A binder for this site on the UPF0339 protein YegP has to cover greasy side chains while accommodating the charged and polar groups around them. Methionine and leucine lie on a helix alongside lysines, and neighbouring loops expose backbone groups that need hydrogen bonds once water is displaced.

Target sequence: MALGHYEIKKAKNGQYHFNLKASNGEIILSSEMYASKASAENGIASVQSNSPQESQYELKHNTKNEPYFVLKAKNHQVIGVSESYSSPTAAKNGIASVMKNGLSTVIKDLTL

Starting nanobody sequence: EVQLVESGGGLVQAGGSLRLSCVASGITISNQFLAWYRQPPGNERDWVATIDEDKTYYADSVKGRFTVSRDNAKNTLYLQMNSLEPEDTATYYCWDFNNLIWGQGTLVTVSS

Structure prediction before any mutation:
């Protein structure tokens, strides 16, 4: 089964962000907004280097008590956020998916 | 029952080499996403290397010293570790991303 890929997009406000997609096309991790494409690309590099590290993930709950996770860089900055999941087990499976797919070197630049 | 069993750990002098094996049963490892992780004493589990078909990925700390490979006929994943340093001391685990299973681990101790 092939790895997924990253997509860089430009938002209406002119800021940039990226998503990591699994091979089935589902978004498994979303970035914050960046002022420049170069910053978004650095964010992708940070996800590529941190995503295989099990210890860089934190399981959290939203205000509806739905589980989700964040991926952090070593300086504790949040570099990616998941969607909400139906259970902690589903969220942990999502973490495993990001640990695998984050290694992808395929980046689709949708700003061009 | 799906199992991953690591072996080949032991005591080795700094600068030495070891080859770790991870034998799979209950699955065929061909075309699986497989990885090595390690847990230094008193520390969190760190990523070492991942193999996907013929493509390999390495943590910066082991690049050029460690090689991940597999032998489909023996259903075995390998980690060749060269130029070992005391900081490589850890319990080494194999991981299968497709089946979401860990091995039991094999201890490597590198003395100065």
């Amino acid at each position: 089964m092939a790895l997924g890929h990253y997509e860089i997009k430009k938002a209406k406000n002119g800021q940039y962000h990226f998503n990591l997609k699994a091979s089935n096309g589902e978004i498994i991790l979303s970035s914050e907004m960046y002022a420049s494409k170069a910053s978004a690309e650095n964010g992708i590099a940070s996800v590529q280097s941190n995503s295989p590290q099990e210890s860089q993930y934190e399981l959290k709950h939203n205000t509806k008590n739905e589980p989700y996770f964040v991926l952090k860089a070593k300086n504790h900055q949040v570099i990616g956020v998941s969607e909400s999941y139906s259970s902690p087990t589903a969220a942990k499976n999502g973490i495993a998916s990001v640990m695998k797919n984050g290694l992808s070197t395929v980046i689709k630049d949708l700003t061009l | 029952e799906v199992q991953l069993v690591e072996s080949g750990g032991g005591l080795v002098q700094a600068g030495g080499s070891l080859r770790l094996s991870c034998v799979a049963s209950g699955i065929t490892i061909s075309n699986q996403f497989l990885a090595w992780y390690r847990q230094p004493p008193g520390n969190e589990r760190d990523w070492v290397a991942t193999i996907d078909e013929d493509k390999t990925y390495y943590a910066d700390s082991v690049k050029g010293r460690f090689t991940v490979s597999r032998d489909n006929a023996k259903n075995t994943l390998y980690l060749q570790m060269n130029s070992l340093e005391p900081e490589d001391t850890a319990t080494y685990y194999c991981w299968d991303f497709n089946n979401l299973i860990w091995g039991q681990g094999t201890l490597v101790t590198v003395s100065s």

All structures and binding outcomes here were computed, not measured. Residues are numbered sequentially along each chain, without an antibody numbering scheme. At each step, a script mutated the best binder so far, called the reference.

In the starting model, the binder's framework residues Y37, E44, R45 and W47 met the target's P52 to S55 stretch. Its CDR loops lay against target M1, L3, M99, K100 and L103.

## Step 1: K55->E/Y57->V/F97->Y

In the binder's CDR2, K55 had no lasting contact and Y57 rested on target L103, while F97 in CDR3 covered target M99 and K100. Introduced into this binder, the mutations were a large predicted setback for binding. No reliable pose emerged, leaving no contacts to explain the loss.

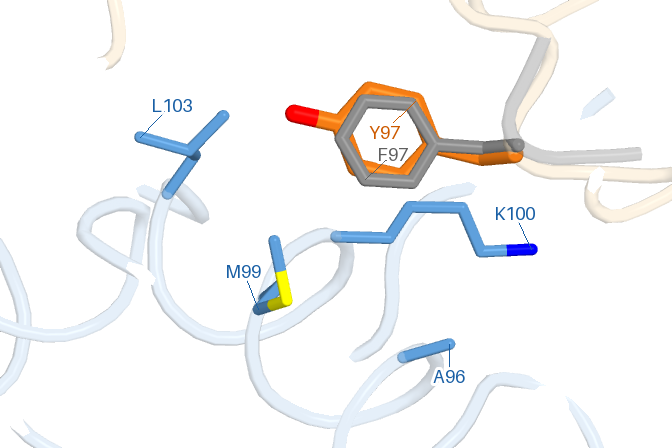
F97->Y beside target A96, M99, K100 and L103, with the old side chain gray, the new one orange and target residues blue. In every panel, a dashed line is a polar contact in that particular model; the text goes by what most predictions agree on, which may be fewer bonds.

## Step 2: T50->R/K55->Y/Y57->T

All three mutations fell in CDR2, where T50 and Y57 touched target L103 and K55 lacked a steady partner. In our computational screen, they were predicted to weaken binding sharply. The binder could not be placed with confidence. A long, charged arginine may have been a poor neighbour for the leucine, though it was not tested alone.

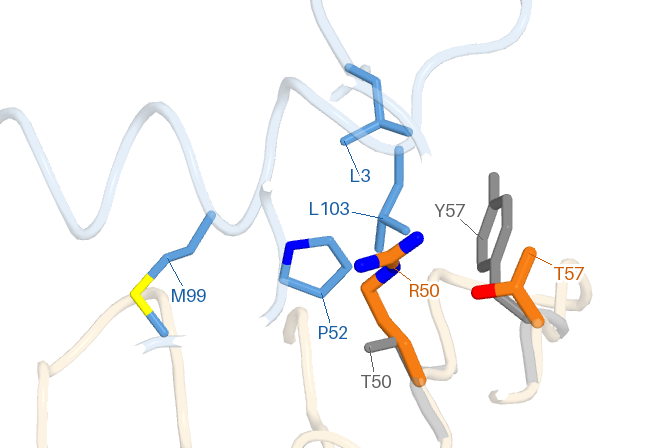
T50->R/Y57->T laid onto the reference pose, near target L3, P52, M99 and L103.

## Step 3: L34->F/K55->E/F97->Y

Neither L34 in CDR1 nor K55 in CDR2 held a steady contact, whereas the binder's F97 lay on target M99 and K100. With these mutations, the binder was predicted to grip the target better, and it became the reference.

Y97 kept the same partners, and F34 and E55 made no stable contact. Elsewhere, binder Y57 gained packing against target L3, and binder W102 against target E54, suggesting a subtle reseating. Step 1 shared two of these mutations, so the difference lay in adding F34, keeping Y57, or both.

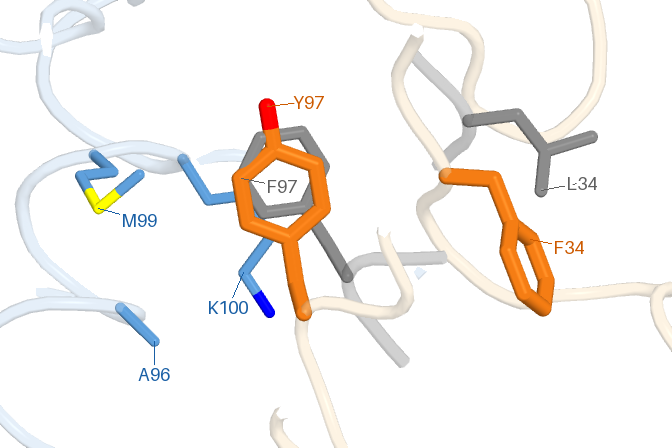
L34->F/F97->Y with target A96, M99 and K100.

## Step 4: N31->G/W95->R/Y97->F

N31 in CDR1 grazed target M1. In CDR3, W95 brushed target A96 and M99, and Y97 covered target M99 and K100. Introduced into the reference, the mutations produced a large loss in predicted binding, with no dependable pose. Arginine may have put an unwelcome charge beside the nonpolar part of the helix.

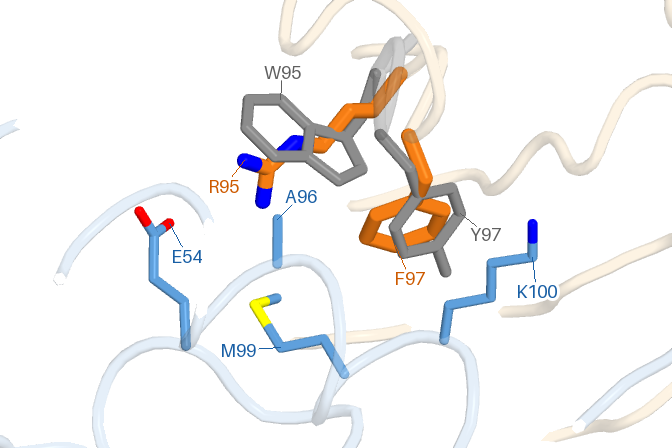
W95->R/Y97->F near target E54, A96, M99 and K100.

## Step 5: F33->L/Y57->S/Y97->V

This step replaced three binder rings: F33 in CDR1, on target M1, L3 and K100; Y57, on target L3 and L103; and Y97, on target M99 and K100. The combination was a severe setback for modelled binding. No convincing complex formed, perhaps because so much packing surface vanished without compensation.

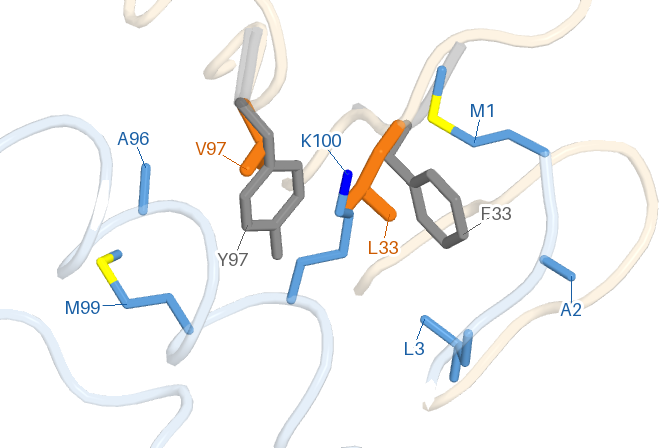
F33->L/Y97->V overlaid on the reference pose, with target M1, L3, M99 and K100.

## Step 6: T50->V/Y57->M/W95->G

Binder T50 and Y57 shared target L103, with Y57 also reaching target L3, while W95 lightly touched target A96 and M99. The screen predicted much weaker binding and gave no trustworthy pose. Valine and methionine are reasonable neighbours for leucine, but swapping tryptophan for glycine may have left a hollow at the base of CDR3.

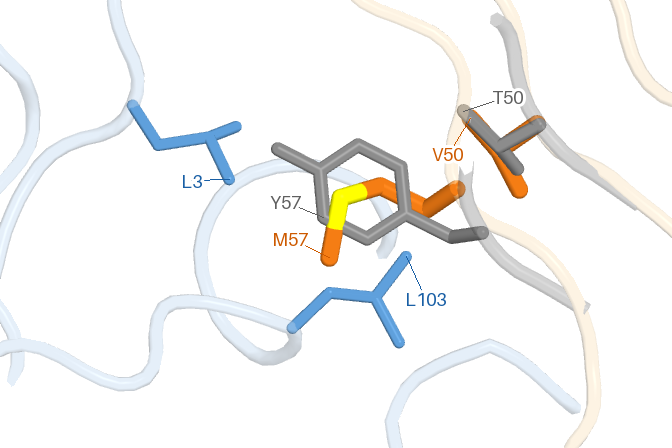
T50->V/Y57->M beside target L3 and L103.

## Step 7: Q32->Y/F33->Y/L100->Y

In CDR1, Q32 had no steady partner and F33 sat against target M1, L3 and K100. In CDR3, L100 leaned on target N93. With three new tyrosines, the binder was expected to grip far worse. Its placement was uncertain, so crowding by the larger side chains is only a guess.

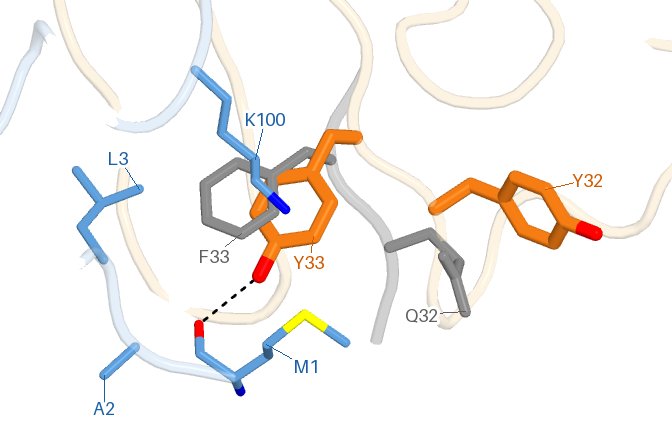
Q32->Y/F33->Y near target M1, A2, L3 and K100.

## Step 8: Q32->E/F33->N/L100->Y

The same binder positions changed again: the unengaged Q32, F33 on target M1, L3 and K100, and L100 on target N93. In the reference, these mutations produced a steep loss in computed binding, and no credible pose. L100->Y was common to this step and the previous one, but the CDR1 mutations could equally have been responsible.

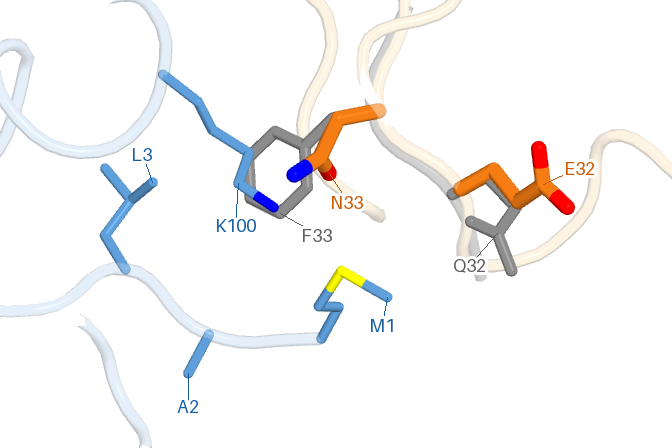
Q32->E/F33->N placed on the reference pose, with target M1, A2, L3 and K100.

## Step 9: N31->V/Y97->E/L100->H

Binder N31 skimmed target M1, Y97 lay over target M99 and K100, and L100 met target N93. Replacing them was a major predicted setback, leaving the pose unresolved. Glutamate could in principle pair with the lysine, but it probably made a poor substitute for a ring lying on methionine.

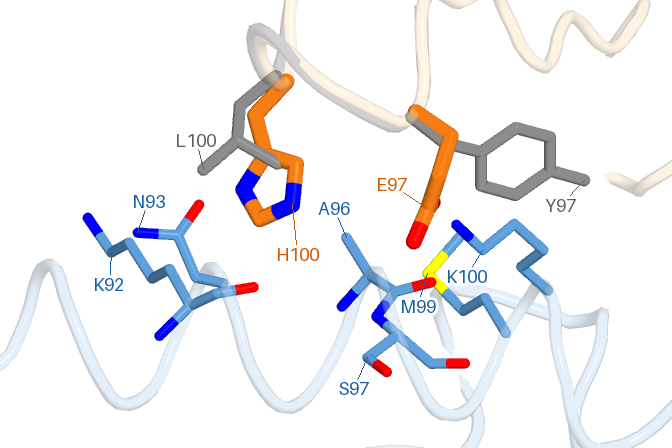
Y97->E/L100->H superimposed on the reference pose, along target K92, N93, M99 and K100.

## Step 10: N31->G/F33->L/Y97->W

In CDR1, N31 just reached target M1 and F33 contacted target M1, L3 and K100. Binder Y97 covered target M99 and K100. The mutations were predicted to weaken binding greatly, and no reliable arrangement was found. Leucine and tryptophan both offer nonpolar surface, so shape, or added flexibility from glycine, may have mattered.

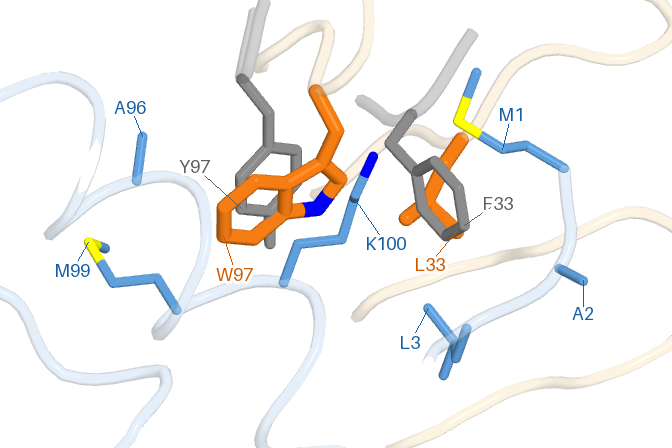
F33->L/Y97->W with target M1, L3, M99 and K100.

## Step 11: N31->G/F33->L/L100->F

The same CDR1 pair, facing target M1, L3 and K100, now changed along with binder L100, the neighbour of target N93. This binder's modelled grip was far worse, again without a settled pose. Y97 was intact here, which casts suspicion on the shared CDR1 mutations without isolating them.

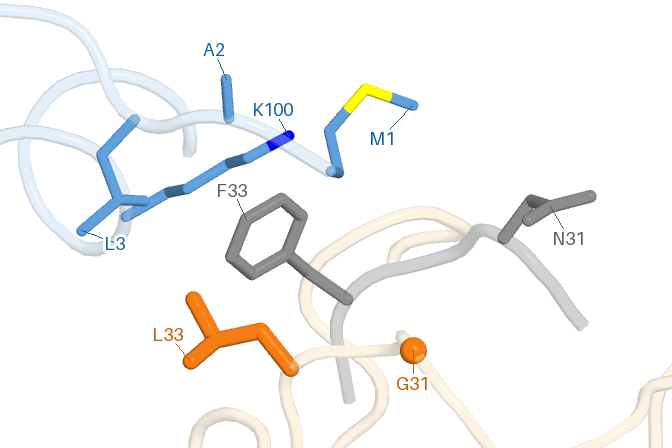
N31->G/F33->L beside target M1, A2, L3 and K100.

## Step 12: F33->W/Y57->H/L100->Y

Binder F33 touched target M1, L3 and K100, Y57 bridged target L3 and L103, and L100 rested on target N93. Introduced into the reference, the mutations produced a large predicted loss in binding.

W33 hydrogen-bonded to the backbone of target M1 and still packed against target L3 and K100. Y100 reached target A96 as well as N93, while H57 kept only target L103. These mostly plausible contacts do not explain so large a drop.

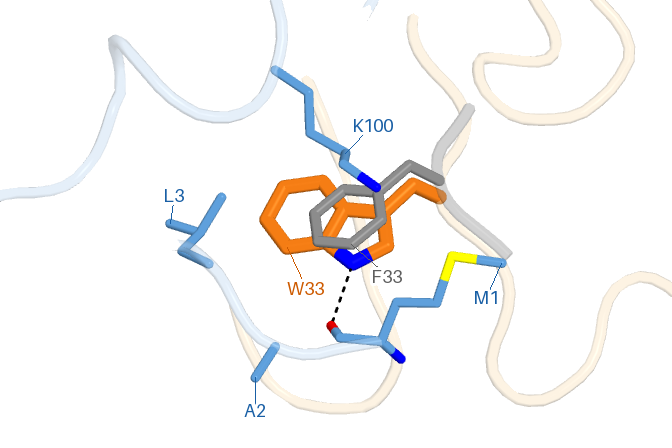
F33->W with target M1, A2, L3 and K100.

## Step 13: F33->V/Y97->W/L100->I

Binder F33 and Y97 shared target K100, the former also touching target M1 and L3 and the latter target M99. Binder L100 met target N93. The mutations were a heavy setback for computed binding.

V33 retained only target K100, W97 spread onto target A96, and I100 merely grazed that alanine. Binder R45 and D46 gained hydrogen bonds to target Q53, but R45 lost its salt bridge to target E54, and packing on target E54 and S55 was lost too. The bulkier tryptophan may have shifted the binder.

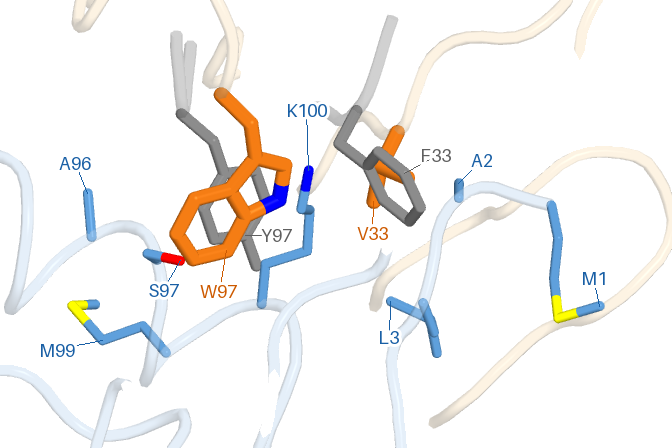
F33->V/Y97->W near target M1, L3, A96, M99 and K100.

## Step 14: T28->D/F33->A/Y57->V

T28 in CDR1 had no stable contact. Binder F33 lay against target M1, L3 and K100, and Y57 against target L3 and L103. In the screen, these mutations were predicted to strengthen binding, and the variant became the reference.

D28 stayed unengaged, A33 only brushed target K100, and V57 only brushed target L3. The gains appeared at unchanged positions: binder D52 formed a salt bridge with target K100, E55 hydrogen-bonded to the backbone of target L3, and R45 made a backbone hydrogen bond to target Q53. The salt bridge to target E54 disappeared, as did some packing on target S55 and M99.

Removing both rings plausibly let the acidic CDR2 reach its partners, though no single mutation can take the credit. Y57->V had also appeared in step 1, so a failed combination need not condemn its parts.

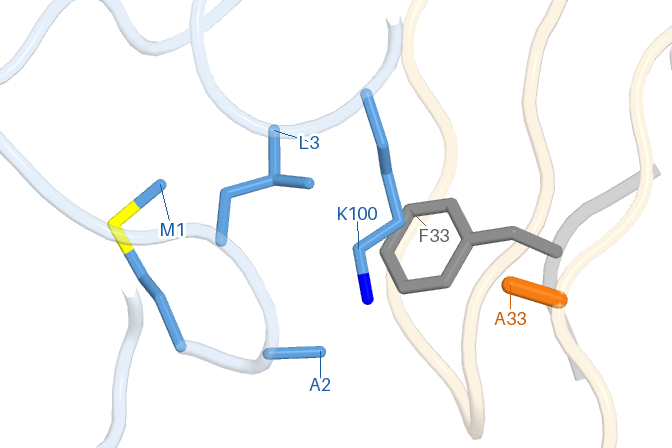
F33->A beside target M1, A2, L3 and K100.

## Step 15: D52->L/V57->M/L100->S

Binder D52 touched target A2 and paired with target K100, V57 skimmed target L3, and L100 now lay on target K92 and N93. With these mutations, the binder was predicted to grip much worse, and its position became uncertain. Leucine cannot form a salt bridge, a likely cost alongside the packing that serine would give up.

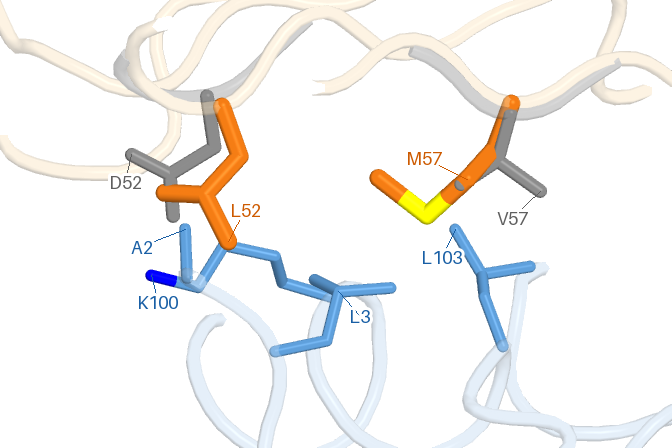
D52->L/V57->M laid onto the reference pose, with target A2, L3, K100 and L103.

## Step 16: T50->E/E53->M/N98->S

In CDR2, T50 contacted target L103 and E53 contacted target A2, while N98 in CDR3 grazed target N93. The mutations produced a large loss in modelled binding.

E50 still met target L103, but M53 and S98 had no steady partners. Binder A33 gained packing on target K100, and D46 a hydrogen bond to target Q53. The cost of pressing a carboxylate against leucine may have outweighed both.

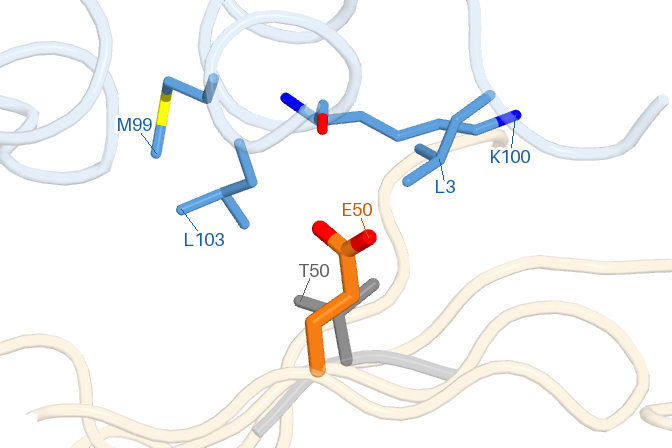
T50->E near target L3, M99, K100 and L103.

## Step 17: E55->D/Y97->L/L100->S

Binder E55 hydrogen-bonded to the backbone of target L3, Y97 covered target M99 and K100, and L100 touched target K92 and N93. The mutations were a large predicted setback, with no dependable pose. All three side chains shrank, so the binder may have lost both reach toward the backbone and coverage of the helix.

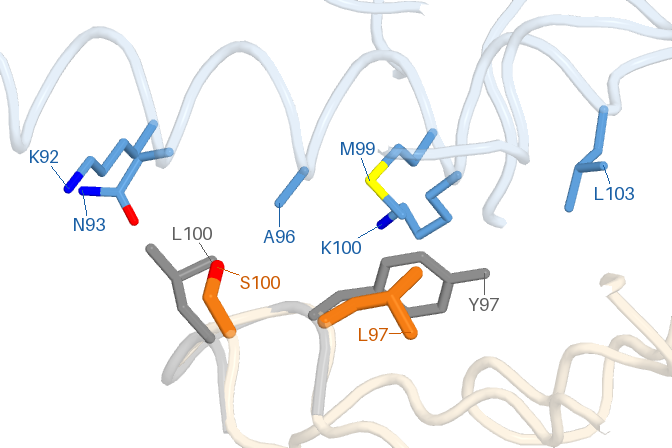
Y97->L/L100->S overlaid on the reference pose, along target K92, N93, M99 and K100.

## Step 18: E53->D/Y97->F/L100->A

Binder E53 rested on target A2, Y97 on target M99 and K100, and L100 on target K92 and N93. The mutations were predicted to weaken binding substantially.

F97 kept the tyrosine's partners, but D53 only grazed target M1, and A100 made glancing contact with target K92, N93 and A96. Binder E55 lost its hydrogen bond to target L3. Loosening at both ends apparently outweighed a restored salt bridge to target E54 and extra packing on target M99 and K100.

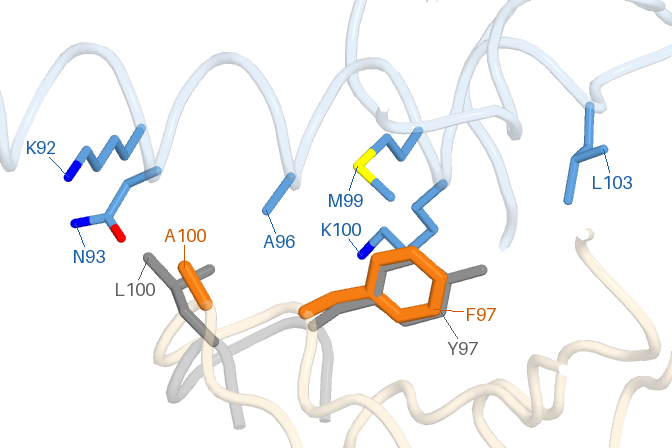
Y97->F/L100->A with target K92, N93, A96, M99 and K100.

## The design and the site

The best design came from step 14 and was predicted to bind far better than the start, with a confidently modelled interface. It carried T28->D/F33->A/L34->F/K55->E/Y57->V/F97->Y.

Final sequence: EVQLVESGGGLVQAGGSLRLSCVASGIDISNQAFAWYRQPPGNERDWVATIDEDETVYADSVKGRFTVSRDNAKNTLYLQMNSLEPEDTATYYCWDYNNLIWGQGTLVTVSS

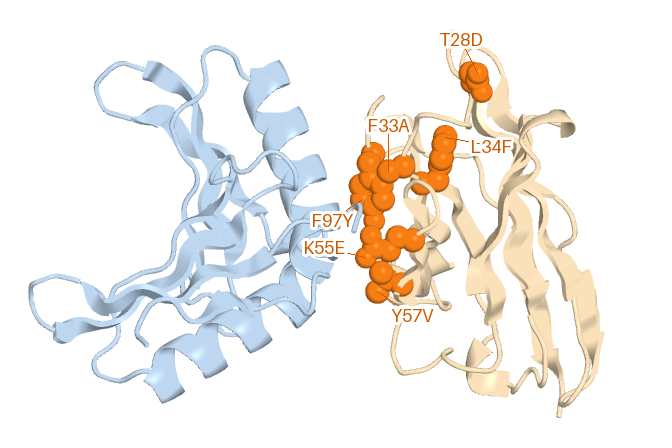
The final complex, with the target pale blue, the binder pale orange and side chains that differ from the start as orange spheres.

The predictions favor a binder that covers the target's helix with uncharged side chains: tyrosine at 97 over target M99 and K100, leucine at 100 against target K92 and N93, and W47 and T50 around target L103. In the framework, Y37, E44, R45 and W47 supply hydrogen bonds along target P52 to S55.

They also favor an acidic CDR2, with D52 pairing with target K100, E53 resting on target A2 and E55 reaching the backbone of target L3. Small residues at binder positions 33 and 57 appear useful when they come with these polar contacts.

Combinations that put charge at binder position 50, or replaced binder D52, E53, W95, Y97 or L100, all fared much worse in the predictions. None of those mutations was tested alone, so they are changes to be wary of, with their individual costs still unknown.